# Substitutions in a minibinder against a bacterial RimI-like enzyme

The target is a bacterial ribosomal protein S18 acetylase RimI-like enzyme.

Target sequence: MNHTFVIKRATMDDIDSIALLFDKYRLFYKQQSNLEQATFFIENRLRNNESVIFLAKERDNPSIELGFTQLYPSFSSVSMQKLWILNDLYVDEKARKCGVAKQLLKQAAHFARQSEAKSIILETVMDNIPAQRLYESIGYEKDKDVYHYYLDLTNPS

Starting binder sequence: MTFEELLEELREEFEASLERNGPDRAERFLFFLDDLADTEEEEERLDELYEYFERRIAERRAQ

Predicted structure:
């Protein structure tokens, strides 16, 4: 079925739209709402060319933001190729039956391929089964051969 | 994995998450559920599952 939304690559003109979605995304992960800080964060990423964001809007009412995905640039040193990190994927509750997430992922893959990147990588928690199956349906493969290590730098000691 | 196996996995993992981690964590199962359908029949099946998950979350929050 056709959905009535369009996806665009975000520009600086889209910061407020993205910030609203990003603030909701953070609320979903039990952070406190802080629209001002969300706006500055998104603005800095775009201004400094530190991310690429795709934004889904209703076709017939573009003031209605449906979802977004954010990619961070990275590199594979061994292959000497660009990578993209798909760090954020969020679809607003009102749009959850429209196929927006899959189309955002397809747009991100198309973009990454056009940029001649080797791959897109992402992390998802082990119990987020729907997300895992969605990524697999696009062609992502789970990496089982590496450990991911984490050093907490927020604690004074 | 067949579509029926996917539905079974989703239901089982949802219930495990709801029990182990609570309704706020289990609510994540609603996020991309509809994107897993390839046909209208699959959409209908996933809509039913979505509604089931919503009811279960609401029931748990009411406790």
């Amino acid at each position: 079925m056709n959905h009535t939304f369009v996806i665009k690559r975000a520009t600086m003109d889209d910061i407020d739209s993205i910030a609203l979605l990003f603030d909701k995304y953070r609320l979903f992960y039990k952070q406190q709402s802080n629209l001002e800080q969300a706006t500055f964060f998104i603005e800095n990423r775009l201004r400094n060319n530190e991310s690429v964001i795709f934004l889904a809007k209703e076709r017939d009412n573009p003031s209605i933001e449906l979802g977004f995905t954010q990619l961070y640039p990275s590199f594979s040193s061994v292959s000497m190729q660009k990578l993209w990190i798909l760090n954020d994927l969020y679809v607003d509750e009102k749009a959850r039956k429209c196929g927006v997430a899959k189309q955002l992922l397809k747009q991100a893959a198309h973009f990454a391929r056009q940029s001649e990147a080797k791959s897109i990588i992402l992390e998802t928690v082990m119990d987020n089964i729907p997300a895992q199956r969605l990524y697999e349906s696009i062609g992502y493969e789970k990496d089982k051969d590496v450990y991911h290590y984490y050093l907490d730098l927020t604690n004074p000691s | 994995m067949t579509f029926e196996e996917l539905l079974e996995e989703l239901r089982e993992e949802f219930e495990a998450s709801l029990e182990r981690n609570g309704p706020d964590r289990a609510e994540r199962f609603l996020f991309f559920l509809d994107d897993l359908a390839d046909t209208e029949e699959e959409e209908e099946r996933l809509d039913e599952l979505y509604e089931y998950f919503e009811r279960r979350i609401a029931e748990r929050r009411a406790q």

Every complex described here is a computed model, and every binding outcome is a prediction rather than a measurement.

## Glu40→Arg

Glu40, in the binder's third helix, makes no lasting contact with the target. Could Glu40→Arg cost the binder some of its grip?

No, the predicted grip stays about as before. Arginine finds no steady partner either, which probably explains why reversing the charge matters so little. The starting design remains the parent, the best design so far, on which the next candidate is built.

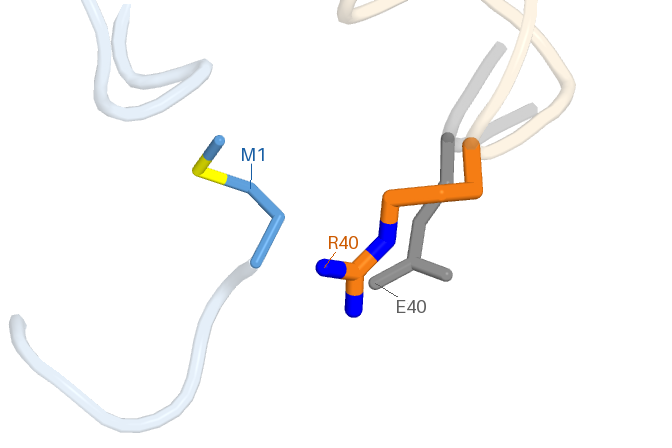
Glu40→Arg with the target's Met1, showing the old side chain in gray, the new one in orange and the target residue in blue. Throughout, dashed lines are the polar contacts of just the one model drawn; the text goes by what most predictions agree on, which may be fewer bonds.

## Phe32→Tyr

Phe32, in the binder's second helix, sits against the target's Leu89, Ala101, Ala131 and Leu134. Will the target be bound less tightly after Phe32→Tyr?

No, about equally tightly in the model, so the parent stays. Tyrosine keeps the hydrophobic contacts and adds a hydrogen bond to the Leu89 backbone, while the binder's Asn21 loses its bond to the target's Asp127. The pocket seems to accommodate a hydroxyl without a net reward.

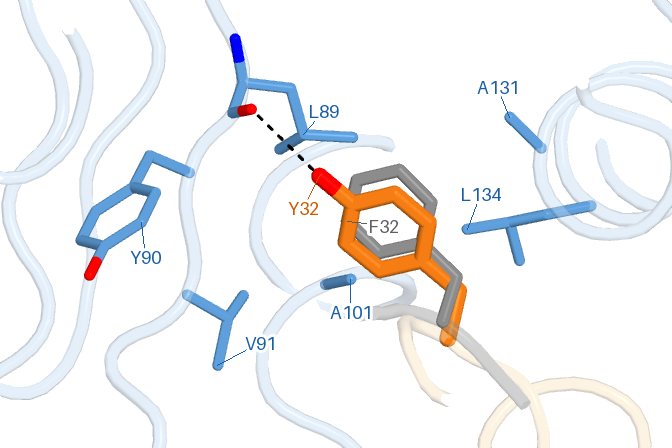
Phe32→Tyr among the target's Leu89, Ala101, Ala131 and Leu134.

## Glu40→Asn

This candidate replaces the binder's unengaged Glu40 with a neutral amide. Does Glu40→Asn bind more tightly or more loosely than the parent?

Neither; it is predicted to bind about as well and is set aside. Asparagine also stays clear of the target. Negative, positive and neutral side chains all fare alike, suggesting that this position lies outside the working interface.

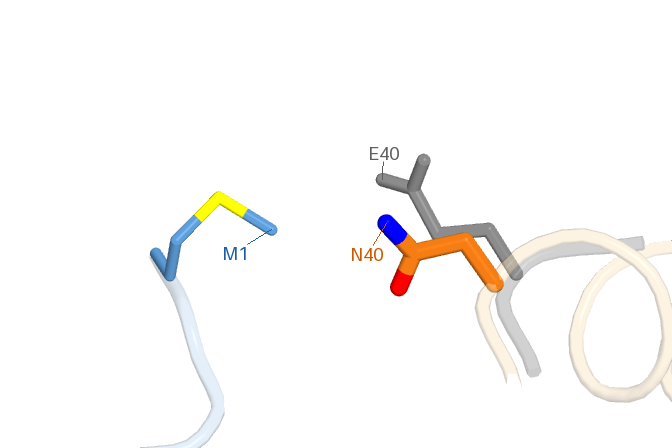
Glu40→Asn shown with the target's Met1.

## Leu10→Phe and Arg25→Leu

The binder's Leu10, in the first helix, rests on the target's Pro130, and its Arg25, in the second, forms a salt bridge with Asp127. Could Leu10→Phe and Arg25→Leu loosen the grip?

Yes, the predicted grip is far looser, and the pair is dropped. The model cannot place the binder reliably, so there are no new contacts to interpret. A bulky ring might crowd Pro130, and leucine cannot pair with a charge, but neither substitution is tested alone.

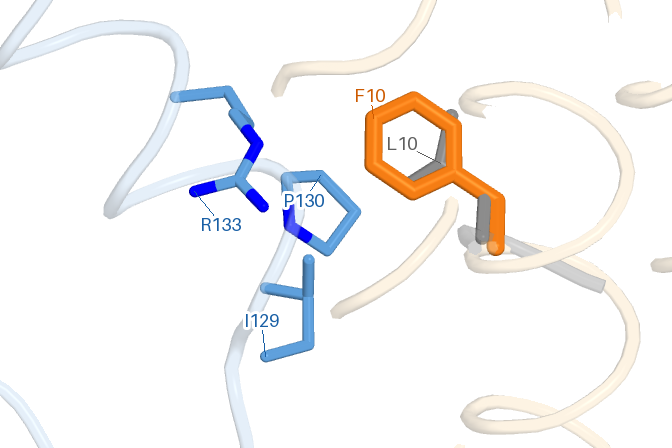
Leu10→Phe with the target's Ile129, Pro130 and Arg133.

## Glu9→Phe, Glu13→Asp and Phe32→Asn

In the binder's first helix, Glu9 and Glu13 lie against the target's Ile129, and Glu9 also pairs with Arg133. The binder's Phe32 occupies the hydrophobic pocket. Will the target be bound less tightly after these three substitutions?

Yes, much less tightly by prediction, and the parent stands. No dependable binding arrangement emerges. Putting a small polar amide in place of the pocket's aromatic ring is a plausible cause, though the other two substitutions may contribute.

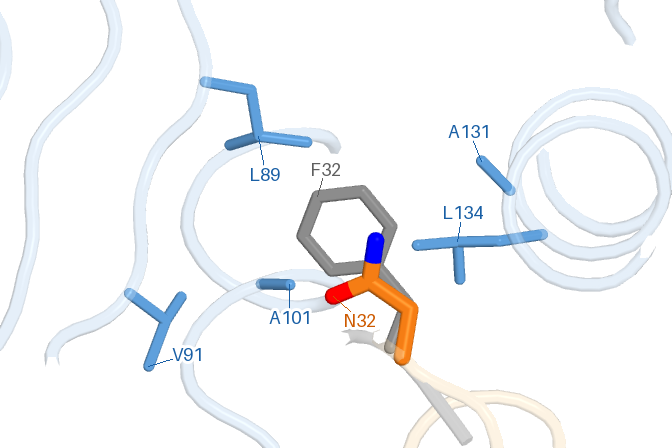
Phe32→Asn with the target's Leu89, Ala101, Ala131 and Leu134.

## Glu13→Val and Asp35→Tyr

The binder's Glu13 touches the target's Ile129. Its Asp35, in the second helix, nestles against Gly99, Ala101, Lys102 and Leu134, hydrogen bonding to the backbone of Ala101 and Lys102. Does this candidate bind more tightly or more loosely than the parent?

Far more loosely, the model predicts, and it is discarded with its position on the target unresolved. A small carboxylate is well suited to accepting bonds from backbone NH groups, a job tyrosine is probably too large to do. Valine, which is unfavorable in helices, could add to the loss.

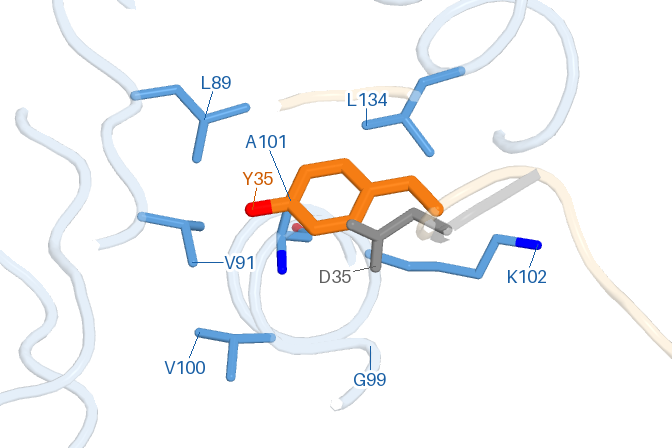
Asp35→Tyr overlaid on the parent's pose, near the target's Gly99, Ala101, Lys102 and Leu134.

## Leu10→Met and Asp35→His

The binder's Leu10 meets the target's Pro130, while its Asp35 holds the backbone of Ala101 and Lys102. Could Leu10→Met and Asp35→His cost some grip?

Yes, the computed grip loosens, so neither is kept. Methionine retains Pro130 and reaches Ile129. Histidine leaves the aspartate's site for the target's Arg133 and Leu134, bonding to the latter's backbone, and the binder's Phe32 loses touch with Ala101. Giving up the original backbone anchor probably outweighs the new contacts, although methionine's share is unknown.

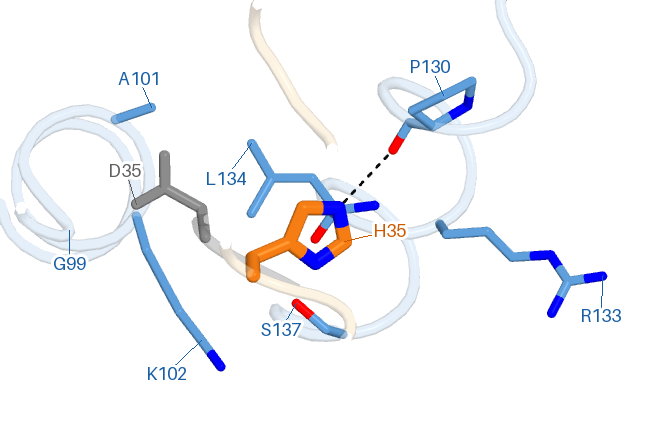
Asp35→His with the target's Ala101, Lys102, Arg133 and Leu134.

## Glu13→Ala

The binder's Glu13 leans on the target's Ile129 without forming a salt bridge. Will the target be bound less tightly after Glu13→Ala?

No, about equally tightly in the prediction, and the parent is unchanged. Alanine still touches Ile129. The contact apparently needs only the part of the side chain nearest the helix, leaving the carboxylate dispensable.

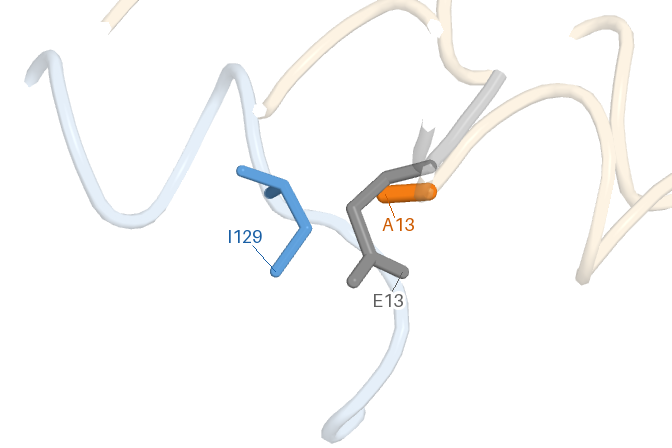
Glu13→Ala beside the target's Ile129.

## Arg25→Met

The binder's Arg25 pairs its positive charge with the target's Asp127. Does Arg25→Met bind more tightly or more loosely than the parent?

Neither; predicted binding is about the same, and arginine stays. Methionine only grazes Asp127, but the binder's Ser17 gains a hydrogen bond to it, Phe29 moves against it, and Phe31 reaches the target's Val91. These contacts may compensate. Losing this salt bridge is therefore unlikely to be the whole explanation for the earlier Leu10→Phe and Arg25→Leu result.

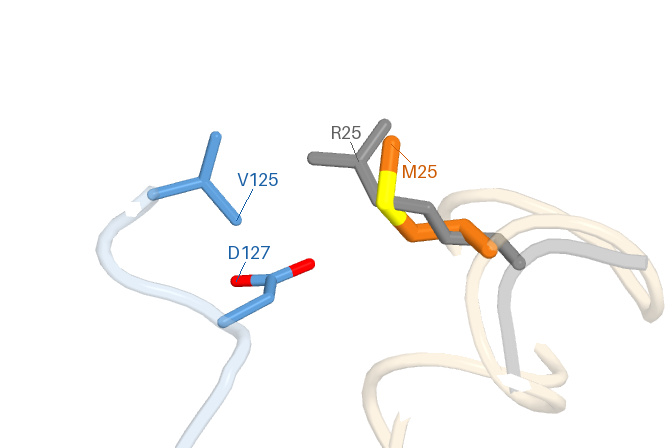
Arg25→Met near the target's Val125 and Asp127.

## Leu6→Phe, Glu9→Asp and Glu27→Ile

In the binder's first helix, Leu6 rests on the target's Arg133, and Glu9 engages both Arg133 and Ile129. Glu27, in the second helix, brushes the target's Phe28. Could these three substitutions weaken the grip?

Yes, the modeled grip loosens, and all are dropped. Phe6 keeps the Arg133 contact, but Asp9 hardly reaches that residue and no longer rests on Ile129. Ile27 has no steady partner, and the binder's Asp35 loses the target's Leu134. Aspartate's short reach may matter, but its effect cannot be separated from the others.

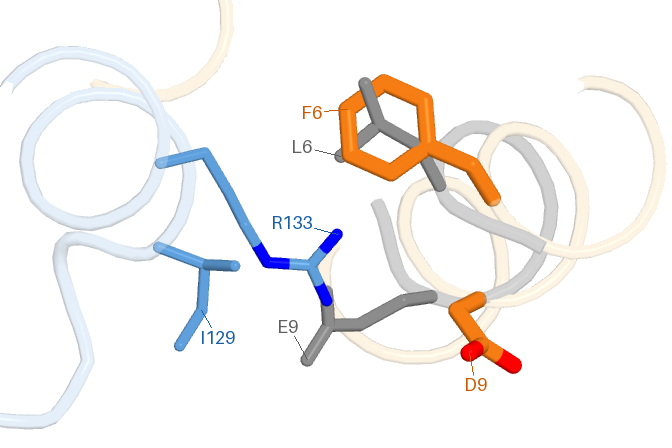
Glu9→Asp and Leu6→Phe with the target's Ile129 and Arg133.

## Glu9→Trp and Asp47→Glu

The binder's Glu9 spans the target's Ile129 and Arg133, and its Asp47, in the third helix, lies against Lys97. Will the target be bound less tightly after Glu9→Trp and Asp47→Glu?

No, about equally tightly as computed, so the parent remains. Tryptophan gives up the salt bridge but covers both Ile129 and Arg133, while Glu47 forms salt bridges with the target's Arg96 and Lys97. Gains and losses may cancel. In this pairing, at least, position 9 seems to manage without a charge if it can reach its partners.

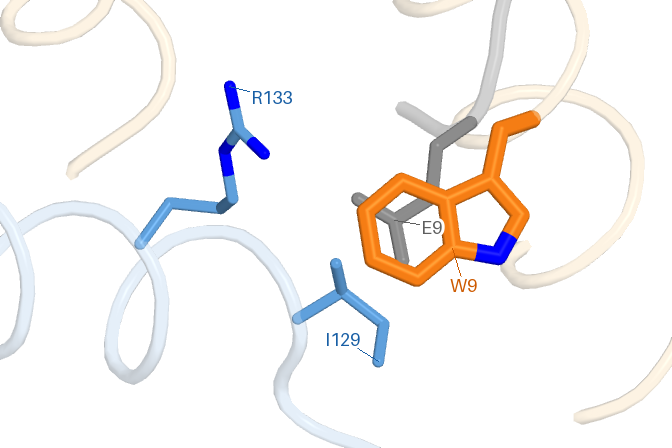
Glu9→Trp against the target's Ile129 and Arg133.

## Leu36→Met

Leu36, near the end of the binder's second helix, fits against the target's Arg133 and Leu134. Does Leu36→Met bind more tightly or more loosely than the parent?

Far more loosely, according to the prediction, and leucine stays. The model finds no convincing placement for this candidate, so contacts cannot explain such a large loss. Both residues are hydrophobic, which suggests that leucine's branched shape matters, either against the target or within the binder's own fold.

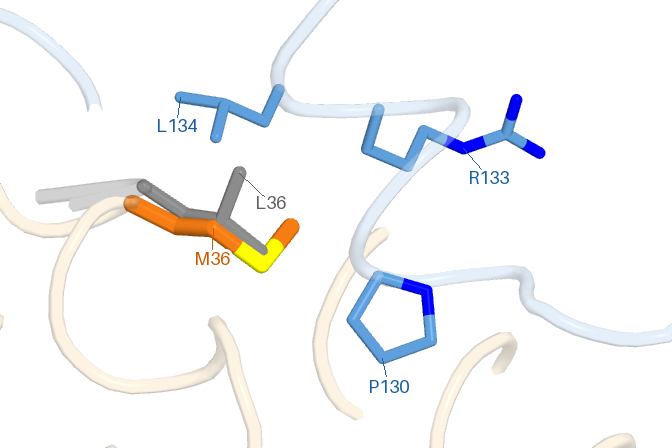
Leu36→Met with the target's Pro130, Arg133 and Leu134.

## Arg28→Gln

The binder's Arg28, in the second helix, lies along the target's aromatic Phe28 and Tyr29. Could Arg28→Gln cost some grip?

No, the predicted grip tightens, and this candidate becomes the parent. Glutamine turns to hydrogen bond with the target's Asp127 and touch Asn128. The binder's Phe31 gains contact with Val91 and its Leu36 with Pro130, although its Asp34 loses bonds to the target's backbone. A shorter, neutral side chain may let the helix settle more closely.

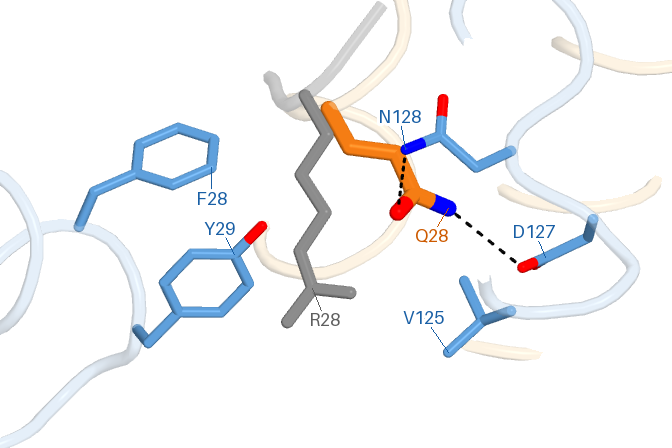
Arg28→Gln with the target's Phe28, Tyr29, Asp127 and Asn128.

## Phe29→Asn

Next along the binder's second helix, Phe29 rests on the target's Ile129 and Pro130. Will the target be bound less tightly after Phe29→Asn?

No, more tightly in the model, and Asn29 joins Gln28 in the new parent. Asparagine hydrogen bonds to the side chain and backbone of the target's Asp127 and touches Asn128, while Gln28 releases both residues. A compact amide appears to suit this polar loop better than a ring suits the neighboring hydrophobic surface.

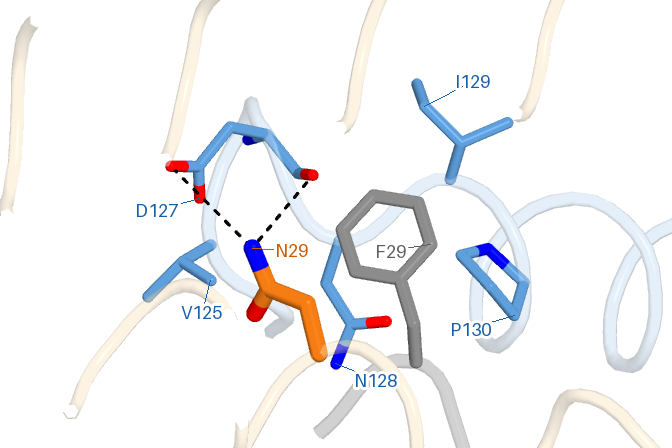
Phe29→Asn with the target's Asp127, Asn128, Ile129 and Pro130.

## Glu13→Asp, Asn29→Leu and Leu33→Phe

The binder's Glu13 touches the target's Ile129, its Asn29 bonds to Asp127, and its Leu33, in the second helix, skims Pro130. Does this triple substitution bind more tightly or more loosely than the parent?

Much more loosely by prediction, with no trustworthy arrangement of the complex, so it is discarded. Leucine cannot make asparagine's hydrogen bonds, but earlier parents managed with phenylalanine there. Crowding by Phe33 or aspartate's poor helix preference at position 13 may therefore contribute.

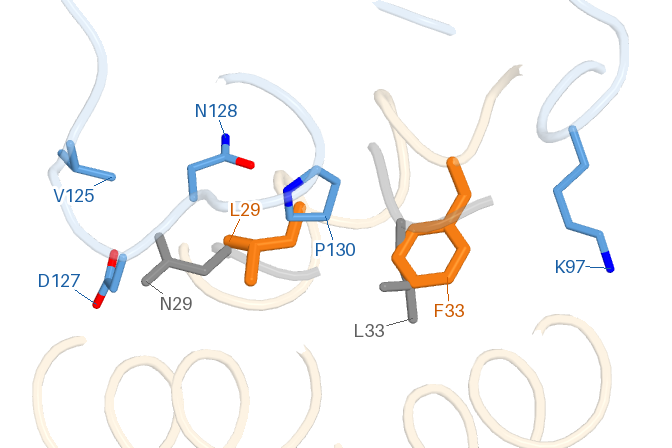
Asn29→Leu and Leu33→Phe with the target's Asp127, Asn128 and Pro130.

## Ser17→Gln and Asp24→Gly

In this parent, the first helix's Ser17 hydrogen bonds to the target's Asp127, and the second helix's Asp24 lies against Lys30. Could Ser17→Gln and Asp24→Gly loosen the grip?

Yes, the predicted grip loosens greatly, and the parent is retained. Gln17 bonds to the backbone of Asp127 instead, the binder's Asn29 fits less closely against that residue, and Gly24 loses Lys30. The longer side chain may disturb the fit around Asp127, and glycine may destabilize the helix; either could be responsible.

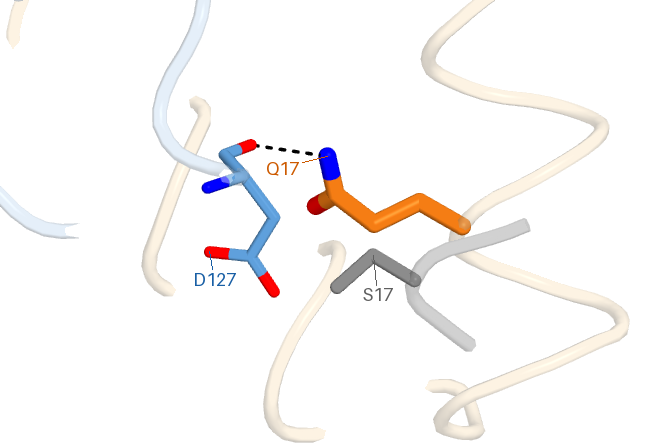
Ser17→Gln beside the target's Asp127.

## Arg25→Glu and Asp47→Tyr

The binder's Arg25 and Asp47 now form salt bridges with the target's Asp127 and Lys97, respectively. Will the target be bound less tightly after Arg25→Glu and Asp47→Tyr?

Yes, far less tightly in the model, and neither is kept. Tyr47 still touches Lys97, but Glu25 disengages. The binder's Arg20 pairs with Asp127, while Ser17 and Asn29 lose hydrogen bonds to it. Since neutral methionine at position 25 is tolerated in the starting design, repulsion between Glu25 and Asp127 is a likelier cause than the missing bridge alone, though tyrosine may contribute.

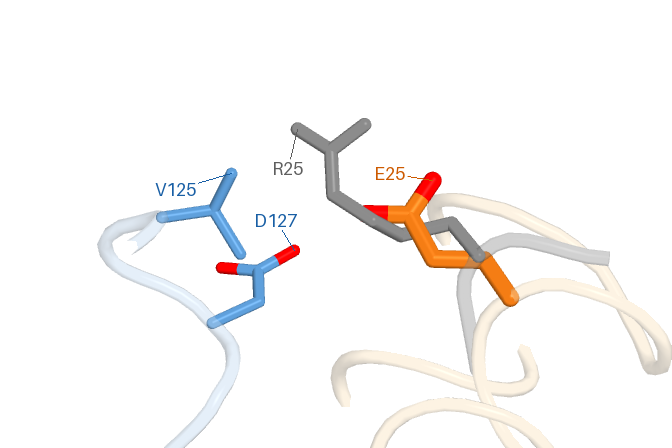
Arg25→Glu near the target's Val125 and Asp127.

## Arg20→Glu and Phe31→Met

Arg20, in the binder's first helix, has no lasting target contact. Phe31, in the second, meets the target's Phe28, Tyr90 and Val91. Does this candidate bind more tightly or more loosely than the parent?

More tightly, the model predicts, and both substitutions pass into the new parent. Glu20 stays unengaged, while Met31 keeps Phe28 and Tyr90 and trades Val91 for Tyr29 and Arg96. The binder's Asp24 regains its salt bridge with Lys30, and its Asp35 regains a bond to the Lys102 backbone. Flexible methionine may fit better among the target's rings, but an indirect effect of Glu20 cannot be excluded.

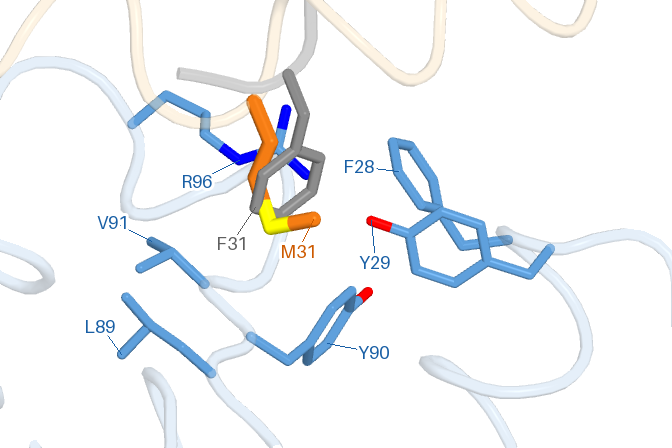
Phe31→Met among the target's Phe28, Tyr29, Tyr90, Val91 and Arg96.

## Glu13→Ala, Asp47→Gly and Tyr50→Arg

The binder's Glu13 touches the target's Ile129, and its Asp47 pairs with Lys97. Tyr50, in the third helix, has no steady partner in this parent. Could these three substitutions cost some grip?

No, the predicted grip tightens, and all three are carried forward. Ala13 keeps Ile129, Gly47 only grazes Lys97, and Arg50 brushes Arg96 and Lys97. These contacts do not explain the gain. Glu13→Ala alone makes little difference in the starting design, and the other two substitutions are not isolated.

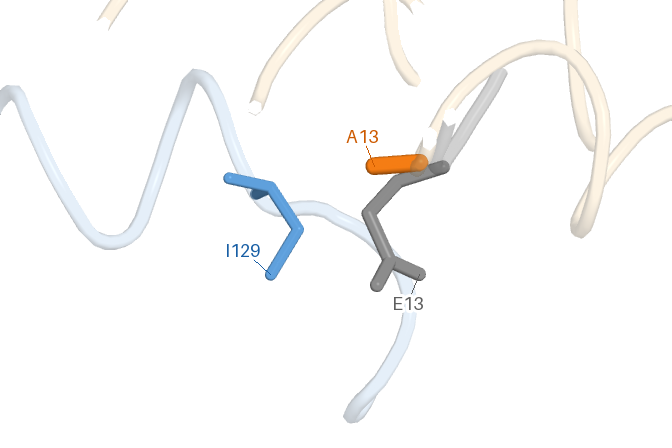
Glu13→Ala next to the target's Ile129.

## The resulting design

The best design overall carries Glu13→Ala, Arg20→Glu, Arg28→Gln, Phe29→Asn, Phe31→Met, Asp47→Gly and Tyr50→Arg. It is predicted to bind far better than the starting design, and its interface is modeled with confidence.

Final binder sequence: MTFEELLEELREAFEASLEENGPDRAEQNLMFLDDLADTEEEEERLGELREYFERRIAERRAQ

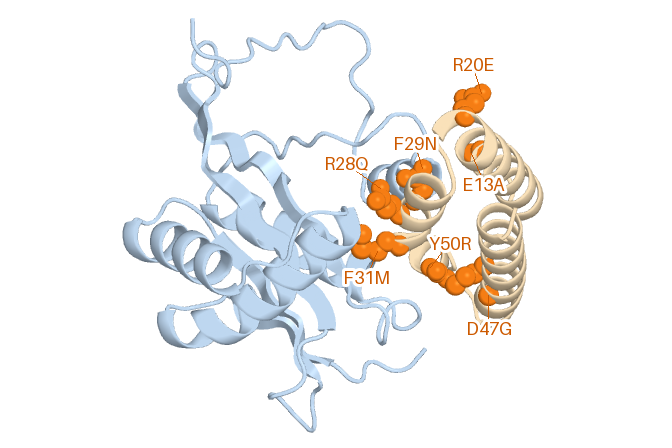
The whole final complex, with the target in pale blue, the binder in pale orange and side chains that differ from the start as orange spheres.

## What this target wants from a binder

The predictions favor an interface carried mainly by the binder's second helix. They support an aromatic ring at position 32, either phenylalanine or tyrosine, in the pocket formed by the target's Leu89, Ala101, Ala131 and Leu134. Beside it, they favor a small carboxylate at 35 for the backbone of Ala101 and Lys102, and leucine at 36 against Pro130, Arg133 and Leu134.

Around the target's Asp127, the models favor compact hydrogen bonding side chains, with asparagine at 29 supported by Ser17, Asn21 and Arg25. Near the target's Phe28 and Tyr29, they prefer glutamine to arginine at 28 and, on evidence from a paired substitution, methionine at 31, with Asp24 reaching Lys30. Along the first helix, the target's Ile129, Pro130 and Arg133 are met by Leu6, Leu10 and a long side chain at 9, while alanine suffices at 13. Position 40 appears indifferent, and the salt bridge from 47 appears dispensable.

The predictions most directly disfavor methionine at 36. Less certainly, because these substitutions come in combinations, they argue against a small polar residue at 32, a ring at 35, a negative charge at 25, a shortened side chain at 9, and lengthening Ser17 while putting glycine at 24.